User: Which surface of this fungal cytochrome P450 does the 86-residue minibinder cover?

Target sequence: MKWALTQEIPPCKDKWVSVLGFDTVVKLVVHDFARISVASLERNKEWMEIQRMFPENVFRVAIQMRVIPPYLKHISSYLMPASWAVSRNLHNAQRLITPIVEERRRMETVNDPDYKPPNDFLQWLMDEAWNERDGQPAELVHRLLVLALASVHTTSMTATQVLYNIIAHPEYLEPLREEILQALKEDGGWQKTTLTKMRKLDSFMKESQRLNGPSLIGFKRAAMEDITLSDGTVLPKGVHMVVPVVPISLESVTPDPGVFQGFRFYYERQKPGQSNLHQFAMTDKNNMHFGHGKYSCPGRFFAAHAIKILIAHLILNYDFKFPEGKSRPGNLLAHEYCFPDPTAHILVKERDSPWSI

Starting binder: GDDDNRYGLYIIVVLNDDLKIVDVIFIGKKVHPAFADKNVQALLVMLERFGAKENLSPEKKAKAIEELKKYFGNHPRYDELVALLQ

This is the structural model for those sequences.
Amino acid sequence: MKWALTQEIPPCKDKWVSVLGFDTVVKLVVHDFARISVASLERNKEWMEIQRMFPENVFRVAIQMRVIPPYLKHISSYLMPASWAVSRNLHNAQRLITPIVEERRRMETVNDPDYKPPNDFLQWLMDEAWNERDGQPAELVHRLLVLALASVHTTSMTATQVLYNIIAHPEYLEPLREEILQALKEDGGWQKTTLTKMRKLDSFMKESQRLNGPSLIGFKRAAMEDITLSDGTVLPKGVHMVVPVVPISLESVTPDPGVFQGFRFYYERQKPGQSNLHQFAMTDKNNMHFGHGKYSCPGRFFAAHAIKILIAHLILNYDFKFPEGKSRPGNLLAHEYCFPDPTAHILVKERDSPWSI
Amino acid sequence: GDDDNRYGLYIIVVLNDDLKIVDVIFIGKKVHPAFADKNVQALLVMLERFGAKENLSPEKKAKAIEELKKYFGNHPRYDELVALLQ
Repeated sequence: MKWALTQEIPPCKDKWVSVLGFDTVVKLVVHDFARISVASLERNKEWMEIQRMFPENVFRVAIQMRVIPPYLKHISSYLMPASWAVSRNLHNAQRLITPIVEERRRMETVNDPDYKPPNDFLQWLMDEAWNERDGQPAELVHRLLVLALASVHTTSMTATQVLYNIIAHPEYLEPLREEILQALKEDGGWQKTTLTKMRKLDSFMKESQRLNGPSLIGFKRAAMEDITLSDGTVLPKGVHMVVPVVPISLESVTPDPGVFQGFRFYYERQKPGQSNLHQFAMTDKNNMHFGHGKYSCPGRFFAAHAIKILIAHLILNYDFKFPEGKSRPGNLLAHEYCFPDPTAHILVKERDSPWSI
Repeated sequence: GDDDNRYGLYIIVVLNDDLKIVDVIFIGKKVHPAFADKNVQALLVMLERFGAKENLSPEKKAKAIEELKKYFGNHPRYDELVALLQ
């Protein structure tokens, strides 16, 4: 993470420097994804650019296809520059990854007792391949890029909203810093257990997602039987339901639902008889059961771990504020997504003694 | 306890097996101002994506417009929502 900070944040030791908030966070998240996806490509700029551009190009294709009549969609996909960019991303990723897969397989075949397989997502996909086809380099690359599509932008959107909420609600800054430093001190550095000790940060992230979550629409499964709603309406067996995710905040469940309360979920978990650890873990256990457990686990935890690590490094090493005369940036609502305003700037300054407190 | 002055709105878009919209159901009291823009954006996407103009019956359209006016009649994008039903 520290190397990524030196690459993406301008020198700011003695002065406030303006940066684009969302763009900076995206670039930092891409560094994390590049590291955990393929360890030998950790600092490879081409791999990081593919990870950043592939989701954007897929999103551009999806937007453009919405305005094209259905009967023209097959032909028009061959004419779209974004479709060509997606194909180029796939080809270039295969060129980078194929030699790595082949070398790892060669080392495994030699059965060298000193060889230790890398601890990255590529190796996990190689180990969990169900058949020879799923183990092909082209298929492994496709799965890596689909994971980037699912993870990088939603993680970046969430992390940006968390950072903006820290800046907008400065009373949380020191409690969050204290929790992070205590967790690092107890574990002697960064470990998986360190991240689980950041309960205040976890609550702050969940509250940020409640108010500023990246997706506006939830898809519900088909009704397995007739459902009678509170107004007497009957939904027949077999119908499909789609709901907006954001408007479900009832005051009887979430007091003051329009008010940001960073430690809301931290205090709820401490109430006697309230145990919800298994239901709101960022693992999303229902999705793990619908996926294939080991195959989906690393990809599902990426966002939670990436955001905690990123936010911890940012608030321990930097001070932030909004530009003069500006408050918390608004959001751009585009299709079913809630983006942090991509044109919004924040000011950053390196702290004098980032580990002194 | 629920309080009659409390915010809360459920919006349910009902689809048939062909993923065509057959109903839009509103259940609730009132929309919290902090969520109004997000609700409207979600509705704009869902009504267009699932073909509300082409697939909802005139009765369902009239009901949906009545509910839209109740919850979002003062919203700057209200006319866009109605246009997707007409």

Model: It covers an exposed strand edge and the largely nonpolar surface around it. The binder's first strand pairs with that edge, Val13 and Leu15 forming backbone hydrogen bonds with target Val242 and His240. Its first helix lies across target Leu216, Ile217 and Pro244. All structures and binding effects here are predictions, not measurements.

User: What does p.Leu19Phe do in the first round?

Model: It is predicted to be tolerated. Leucine and phenylalanine both rest against target His240 from this binder loop, so the ring finds no new partner. The starting binder remains the parent sequence, the best design so far, on which changes are made.

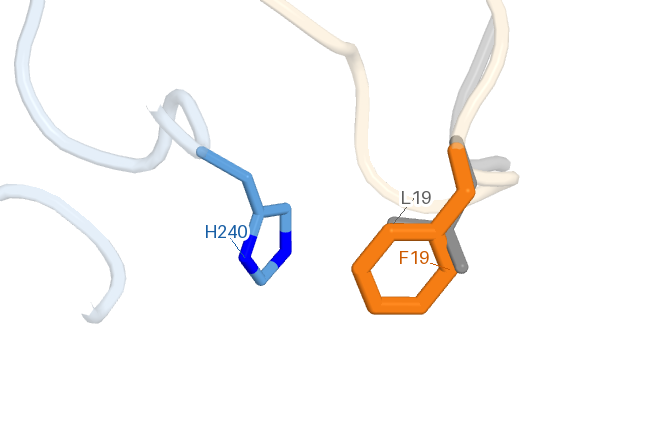
The binder change p.Leu19Phe, with the old side chain gray, the new one orange and target His240 blue. In every panel, a dashed line is a polar contact in that particular model; a bond that most other predictions lack is treated as absent in the text.

User: What about p.Leu15Tyr/p.Asp17Gln/p.Glu48Tyr?

Model: The modelled interaction gets weaker, and the changes are dropped. In the parent sequence, strand residue Leu15 lies against target His240, loop residue Asp17 grazes target Gly238 and His240, and helix residue Glu48 forms a salt bridge with target Arg66. The variant cannot be placed reliably, so crowding at the strand and loss of the bridge are only possibilities.

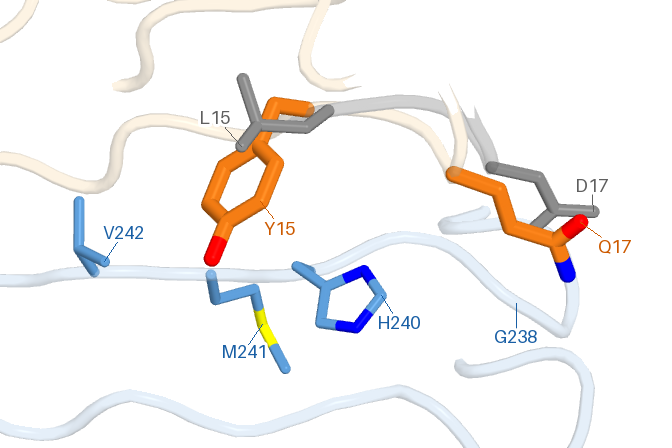
The changes p.Leu15Tyr/p.Asp17Gln with target Gly238, His240, Met241 and Val242.

User: How does p.His32Asp/p.Arg49Lys fare?

Model: The pair is predicted to be damaging and is not kept. Binder His32, in a loop, brushes target Pro257 and Gly258, while helix residue Arg49 forms a salt bridge with target Glu336, near the like-charged target Arg66. Lysine preserves the charge, but with no dependable structure for the variant, neither change can be singled out.

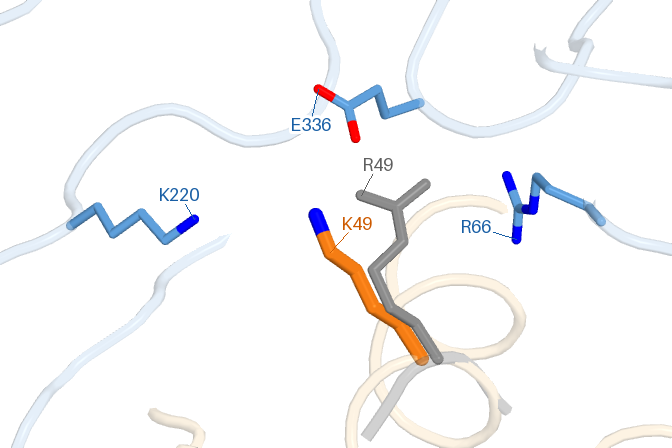
The change p.Arg49Lys with target Arg66, Lys220 and Glu336.

User: And p.Leu15Ile/p.Leu19Phe?

Model: The modelled interaction is about the same, so the parent sequence stands. Binder Ile15 keeps leucine's packing and backbone hydrogen bond with target His240. Binder Phe19 has no lasting contact this time, while binder Asp17 gains a hydrogen bond to that histidine.

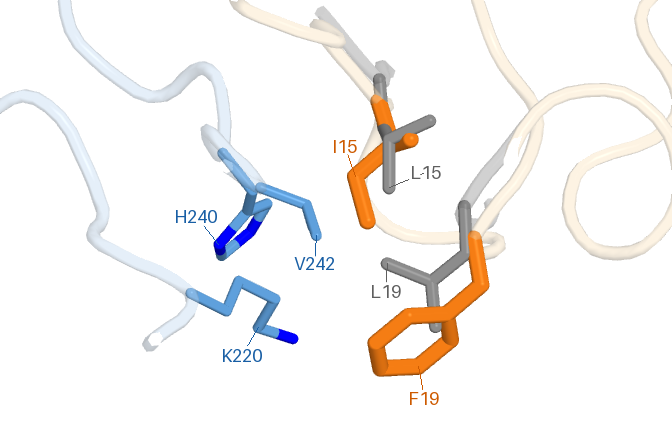
The changes p.Leu15Ile/p.Leu19Phe with target Lys220, His240 and Val242.

User: What happens with p.Ile25Leu, on the binder's second strand?

Model: It is predicted to be tolerated, but is not carried forward. The side chain shifts from target Leu229 to Thr233, apparently trading one contact for another of similar worth.

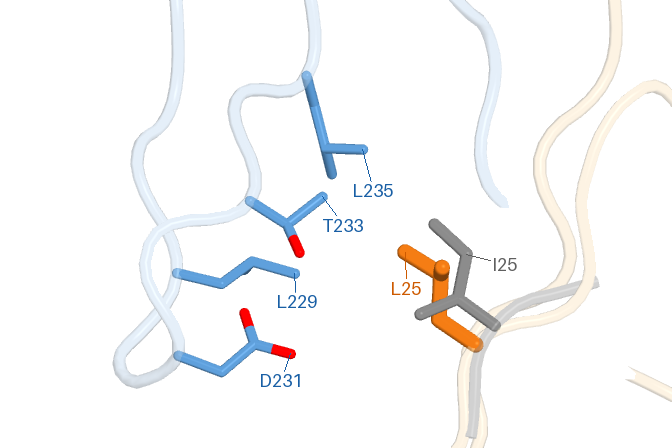
The change p.Ile25Leu with target Leu229, Asp231, Thr233 and Leu235.

User: What does the round with p.Ile12Tyr/p.Leu19Phe show?

Model: The modelled interaction gets stronger, and this becomes the parent sequence. On the first strand, Tyr12 keeps isoleucine's contacts with target Leu229 and Val243 but gives up Met241. Binder Phe19 touches target Phe219 as well as His240, binder Phe50 also reaches Phe219, and binder Met46 gains target Val243. Since p.Leu19Phe alone makes little difference, the tyrosine probably matters, perhaps acting with Phe19 to seat the binder more snugly.

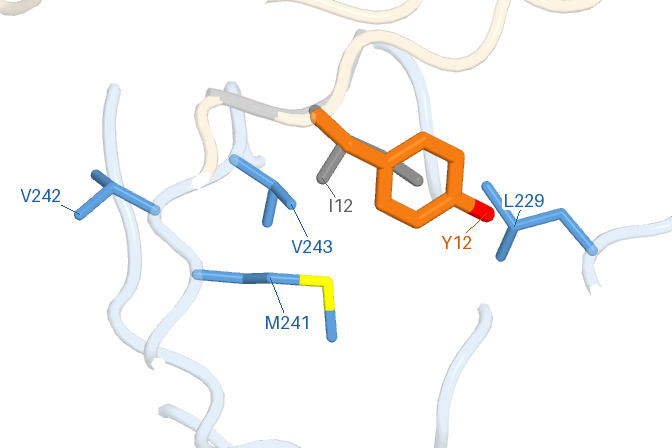
The change p.Ile12Tyr with target Leu229, Met241, Val242 and Val243.

User: How does the loop change p.Phe35Leu compare?

Model: It is predicted to be damaging and is set aside. Binder Phe35 spans target Leu211, Val246 and Pro257, whereas leucine touches Val246 and Leu250. Binder His32 gains a contact with target Gly258, but that seems not to replace the ring's reach.

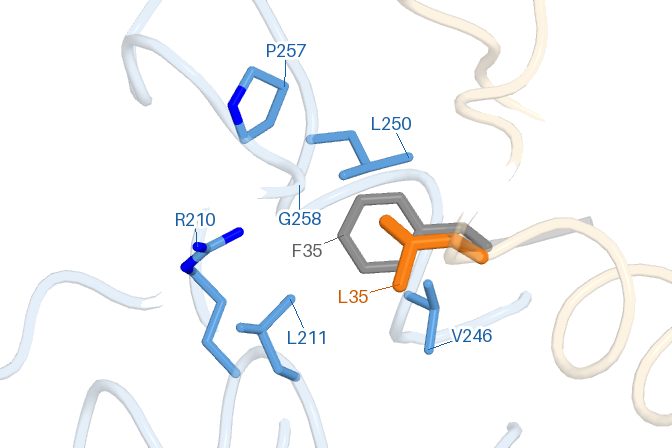
The change p.Phe35Leu with target Leu211, Val246, Leu250 and Pro257.

User: What comes of p.Val13Trp/p.Leu15Tyr/p.Lys38Leu?

Model: The modelled interaction gets much weaker, so none is kept. Binder Val13 and Leu15 pair with the target strand, and both lean on target Val242. Helix residue Lys38 hydrogen bonds to the backbone of target Leu211 and touches Leu216, Val246 and Leu333. Leucine cannot make that side-chain bond, and bulky rings may obstruct strand pairing, but no trustworthy arrangement emerges and the causes cannot be separated.

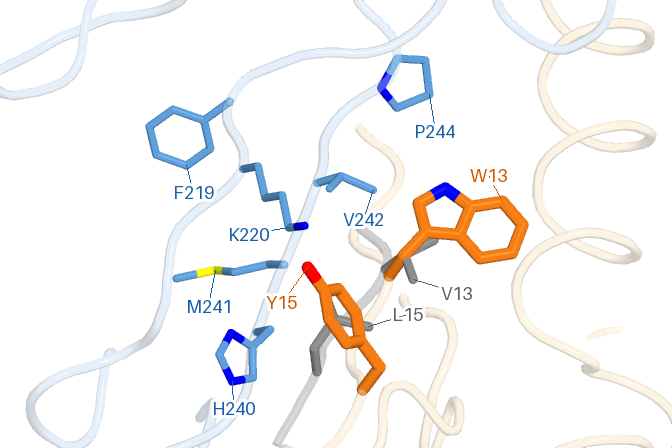
The changes p.Val13Trp/p.Leu15Tyr with target Phe219, His240, Val242 and Pro244.

User: And p.Phe35Met?

Model: This change is predicted to be damaging, and phenylalanine stays. The variant's position on the target is uncertain. A flexible chain may be a poor substitute for a flat ring among target Leu211, Val246 and Pro257.

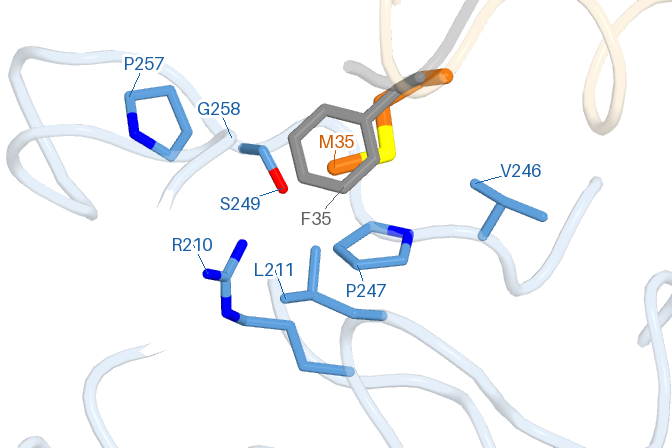
The change p.Phe35Met with target Leu211, Val246 and Pro257.

User: What does p.Asn39Tyr do in the binder's first helix?

Model: The modelled interaction gets much stronger, giving a new parent sequence. Asparagine touches target Pro247, while tyrosine lies against Pro244 and Val246. Aromatic rings pack well against proline, so tyrosine plausibly suits this nonpolar patch better than a small polar amide. The gain comes even though binder Val14 loses touch with target Val239.

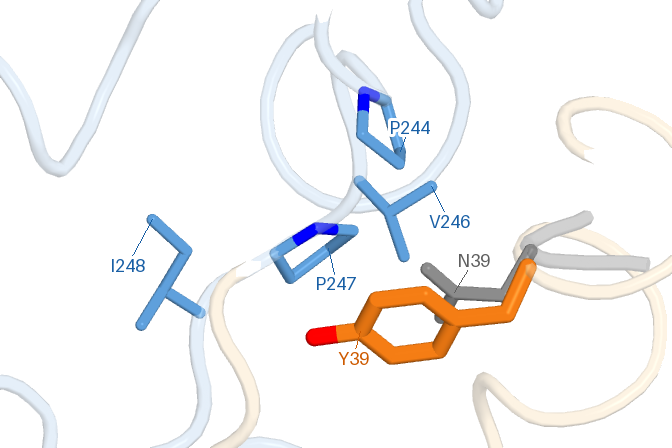
The change p.Asn39Tyr with target Pro244, Val246, Pro247 and Ile248.

User: How about p.Ile11Tyr, on the first strand?

Model: It is predicted to be severely damaging, and the parent sequence is unchanged. Either side chain touches target Pro244, but other contacts shift. Binder Val13 comes away from target Val242 and binder Ala42 from Pro244, binder Val45 swaps target Glu336 for Ile217, and binder Val14 regains target Val239. The larger ring may nudge the binder out of position, though these shifts do not clearly explain so large a loss.

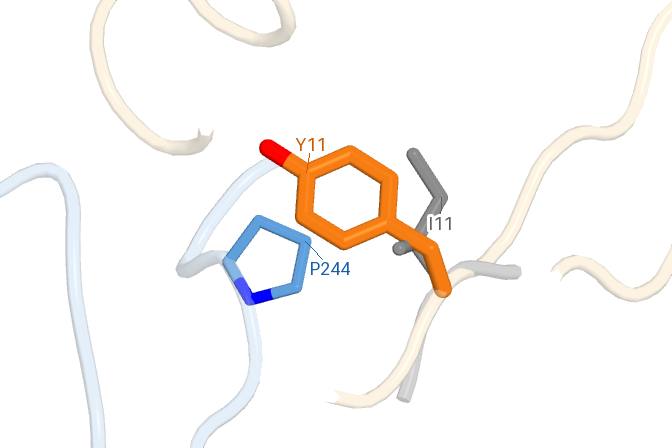
The change p.Ile11Tyr with target Pro244.

User: What is the effect of p.Lys38Gln?

Model: The modelled interaction holds about steady, and the change is not adopted in this round. Glutamine keeps the hydrogen bond to the backbone of target Leu211 and the contact with Leu216, and adds Val246. The positive charge therefore seems dispensable here.

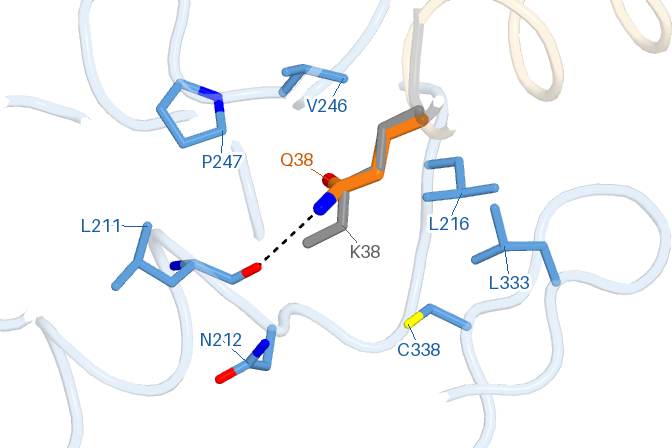
The change p.Lys38Gln with target Leu211, Leu216 and Val246.

User: And p.Phe19Tyr?

Model: It is predicted to be tolerated, with Phe19 staying in the parent sequence. Both rings rest on target His240, and the added hydroxyl appears to contribute little.

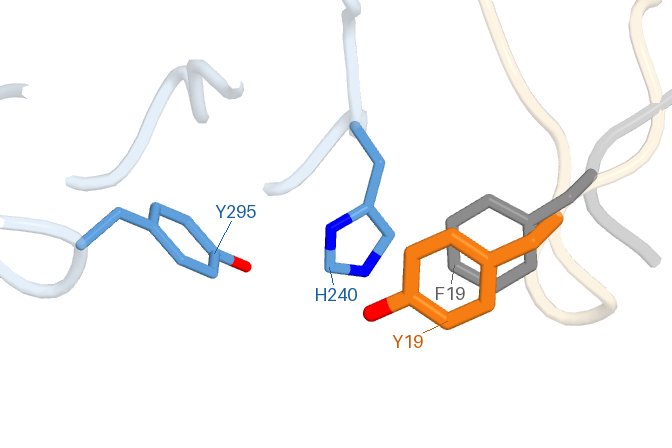
The change p.Phe19Tyr with target His240 and Tyr295.

User: How does p.Phe35Val turn out?

Model: The modelled interaction gets far weaker, so valine is rejected. In the current parent sequence, Phe35 contacts target Leu211, Val246, Pro247, Ser249 and Pro257. Valine retains only Val246 and is probably too short for the site, even with binder His32 settling against target Gly258.

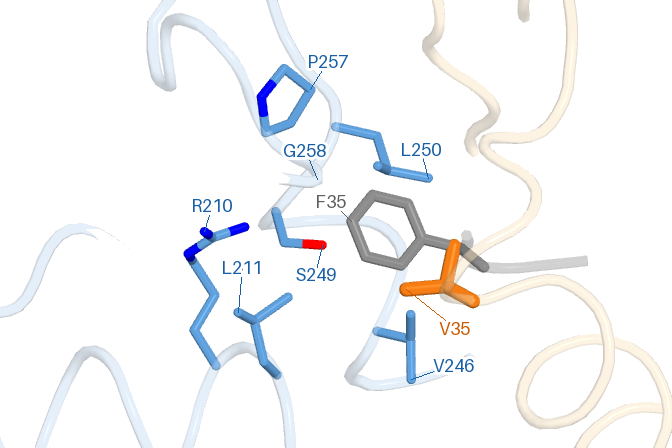
The change p.Phe35Val with target Leu211, Val246, Ser249 and Pro257.

User: What about p.Phe35Ile?

Model: It too is predicted to be severely damaging and is discarded. There is no reliable structure to compare with the ring's broad contacts. Leucine, methionine, valine and isoleucine all fall short, which suggests that hydrophobicity alone is insufficient and that branching next to the backbone fits especially poorly.

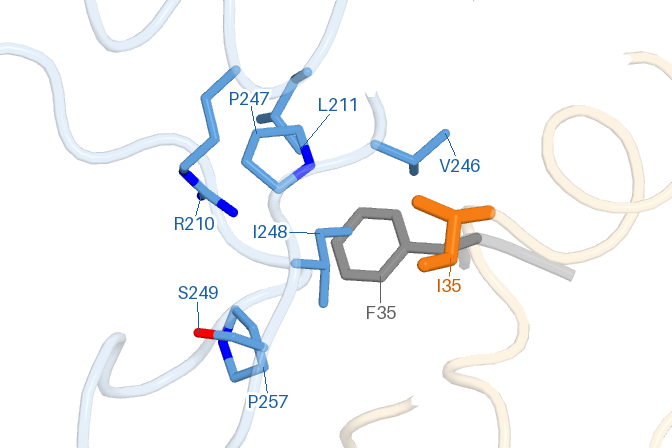
The change p.Phe35Ile with target Leu211, Val246, Pro247 and Pro257.

User: What happens with p.Tyr10Trp/p.Ile11Tyr/p.Lys38Gln?

Model: The combination is predicted to be advantageous and becomes the parent sequence. On the first strand, Tyr10 touches target Ile248 and Leu250, whereas the broader Trp10 covers Val243, Pro247, Ile248 and Glu251. Binder Tyr11 stays on target Pro244. Binder Gln38 loses the hydrogen bond to target Leu211, keeps Leu216 and adds Leu333.

Elsewhere, binder Asp4 gains hydrogen bonds to target Thr254 and the Asp256 backbone, and touches Pro255. Binder Val13 loses its packing against target Val242, and binder Phe35 loses target Pro247 and Pro257. On their own, p.Ile11Tyr is predicted to be severely damaging and p.Lys38Gln neutral, so tryptophan may be compensating. It is never tried alone, however, and the gain belongs to the combination.

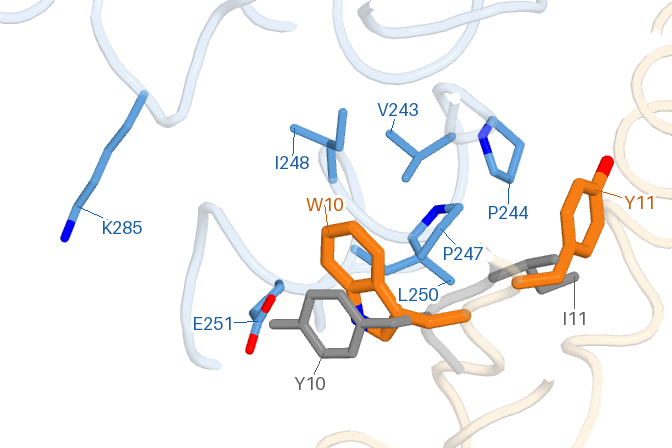
The changes p.Tyr10Trp/p.Ile11Tyr with target Val243, Pro244, Pro247, Ile248 and Glu251.

User: Which design comes out best overall?

Model: The one carrying p.Tyr10Trp/p.Ile11Tyr/p.Ile12Tyr/p.Leu19Phe/p.Lys38Gln/p.Asn39Tyr. Its modelled interaction is much stronger than the starting binder's, and its interface is predicted with confidence.

Final binder: GDDDNRYGLWYYVVLNDDFKIVDVIFIGKKVHPAFADQYVQALLVMLERFGAKENLSPEKKAKAIEELKKYFGNHPRYDELVALLQ

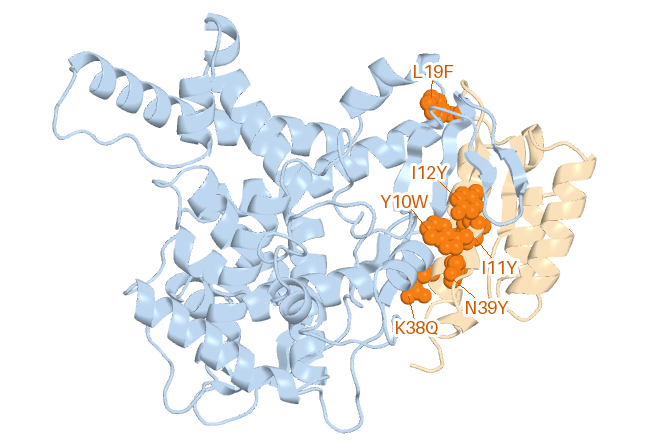
The whole final complex, with the target pale blue, the binder pale orange and side chains that differ from the start as orange spheres.

User: So what does this target want from a binder?

Model: The predictions favor a strand paired with target His240 and Val242, with aromatic side chains covering the nonpolar surface nearby. The clearest cases are binder Tyr39, against target Pro244 and Val246, and binder Phe35, against target Leu211 and Val246. Binder Tyr12, on target Leu229 and Val243, and binder Trp10, around target Pro247 and Ile248, are favored within their combinations. The helix also retains Val45 and Met46 on target Ile217, and a salt bridge from Arg49 to target Glu336, though no round isolates these.

There is latitude at binder position 19 (leucine, phenylalanine or tyrosine), 25 (isoleucine or leucine) and 38 (lysine or glutamine). The predictions argue against aliphatic replacements for binder Phe35 and against introducing Tyr11 by itself. More tentatively, since the evidence comes from combined changes, they favor valine at binder position 13 and leucine or isoleucine at 15 over bulky rings where the strands pair.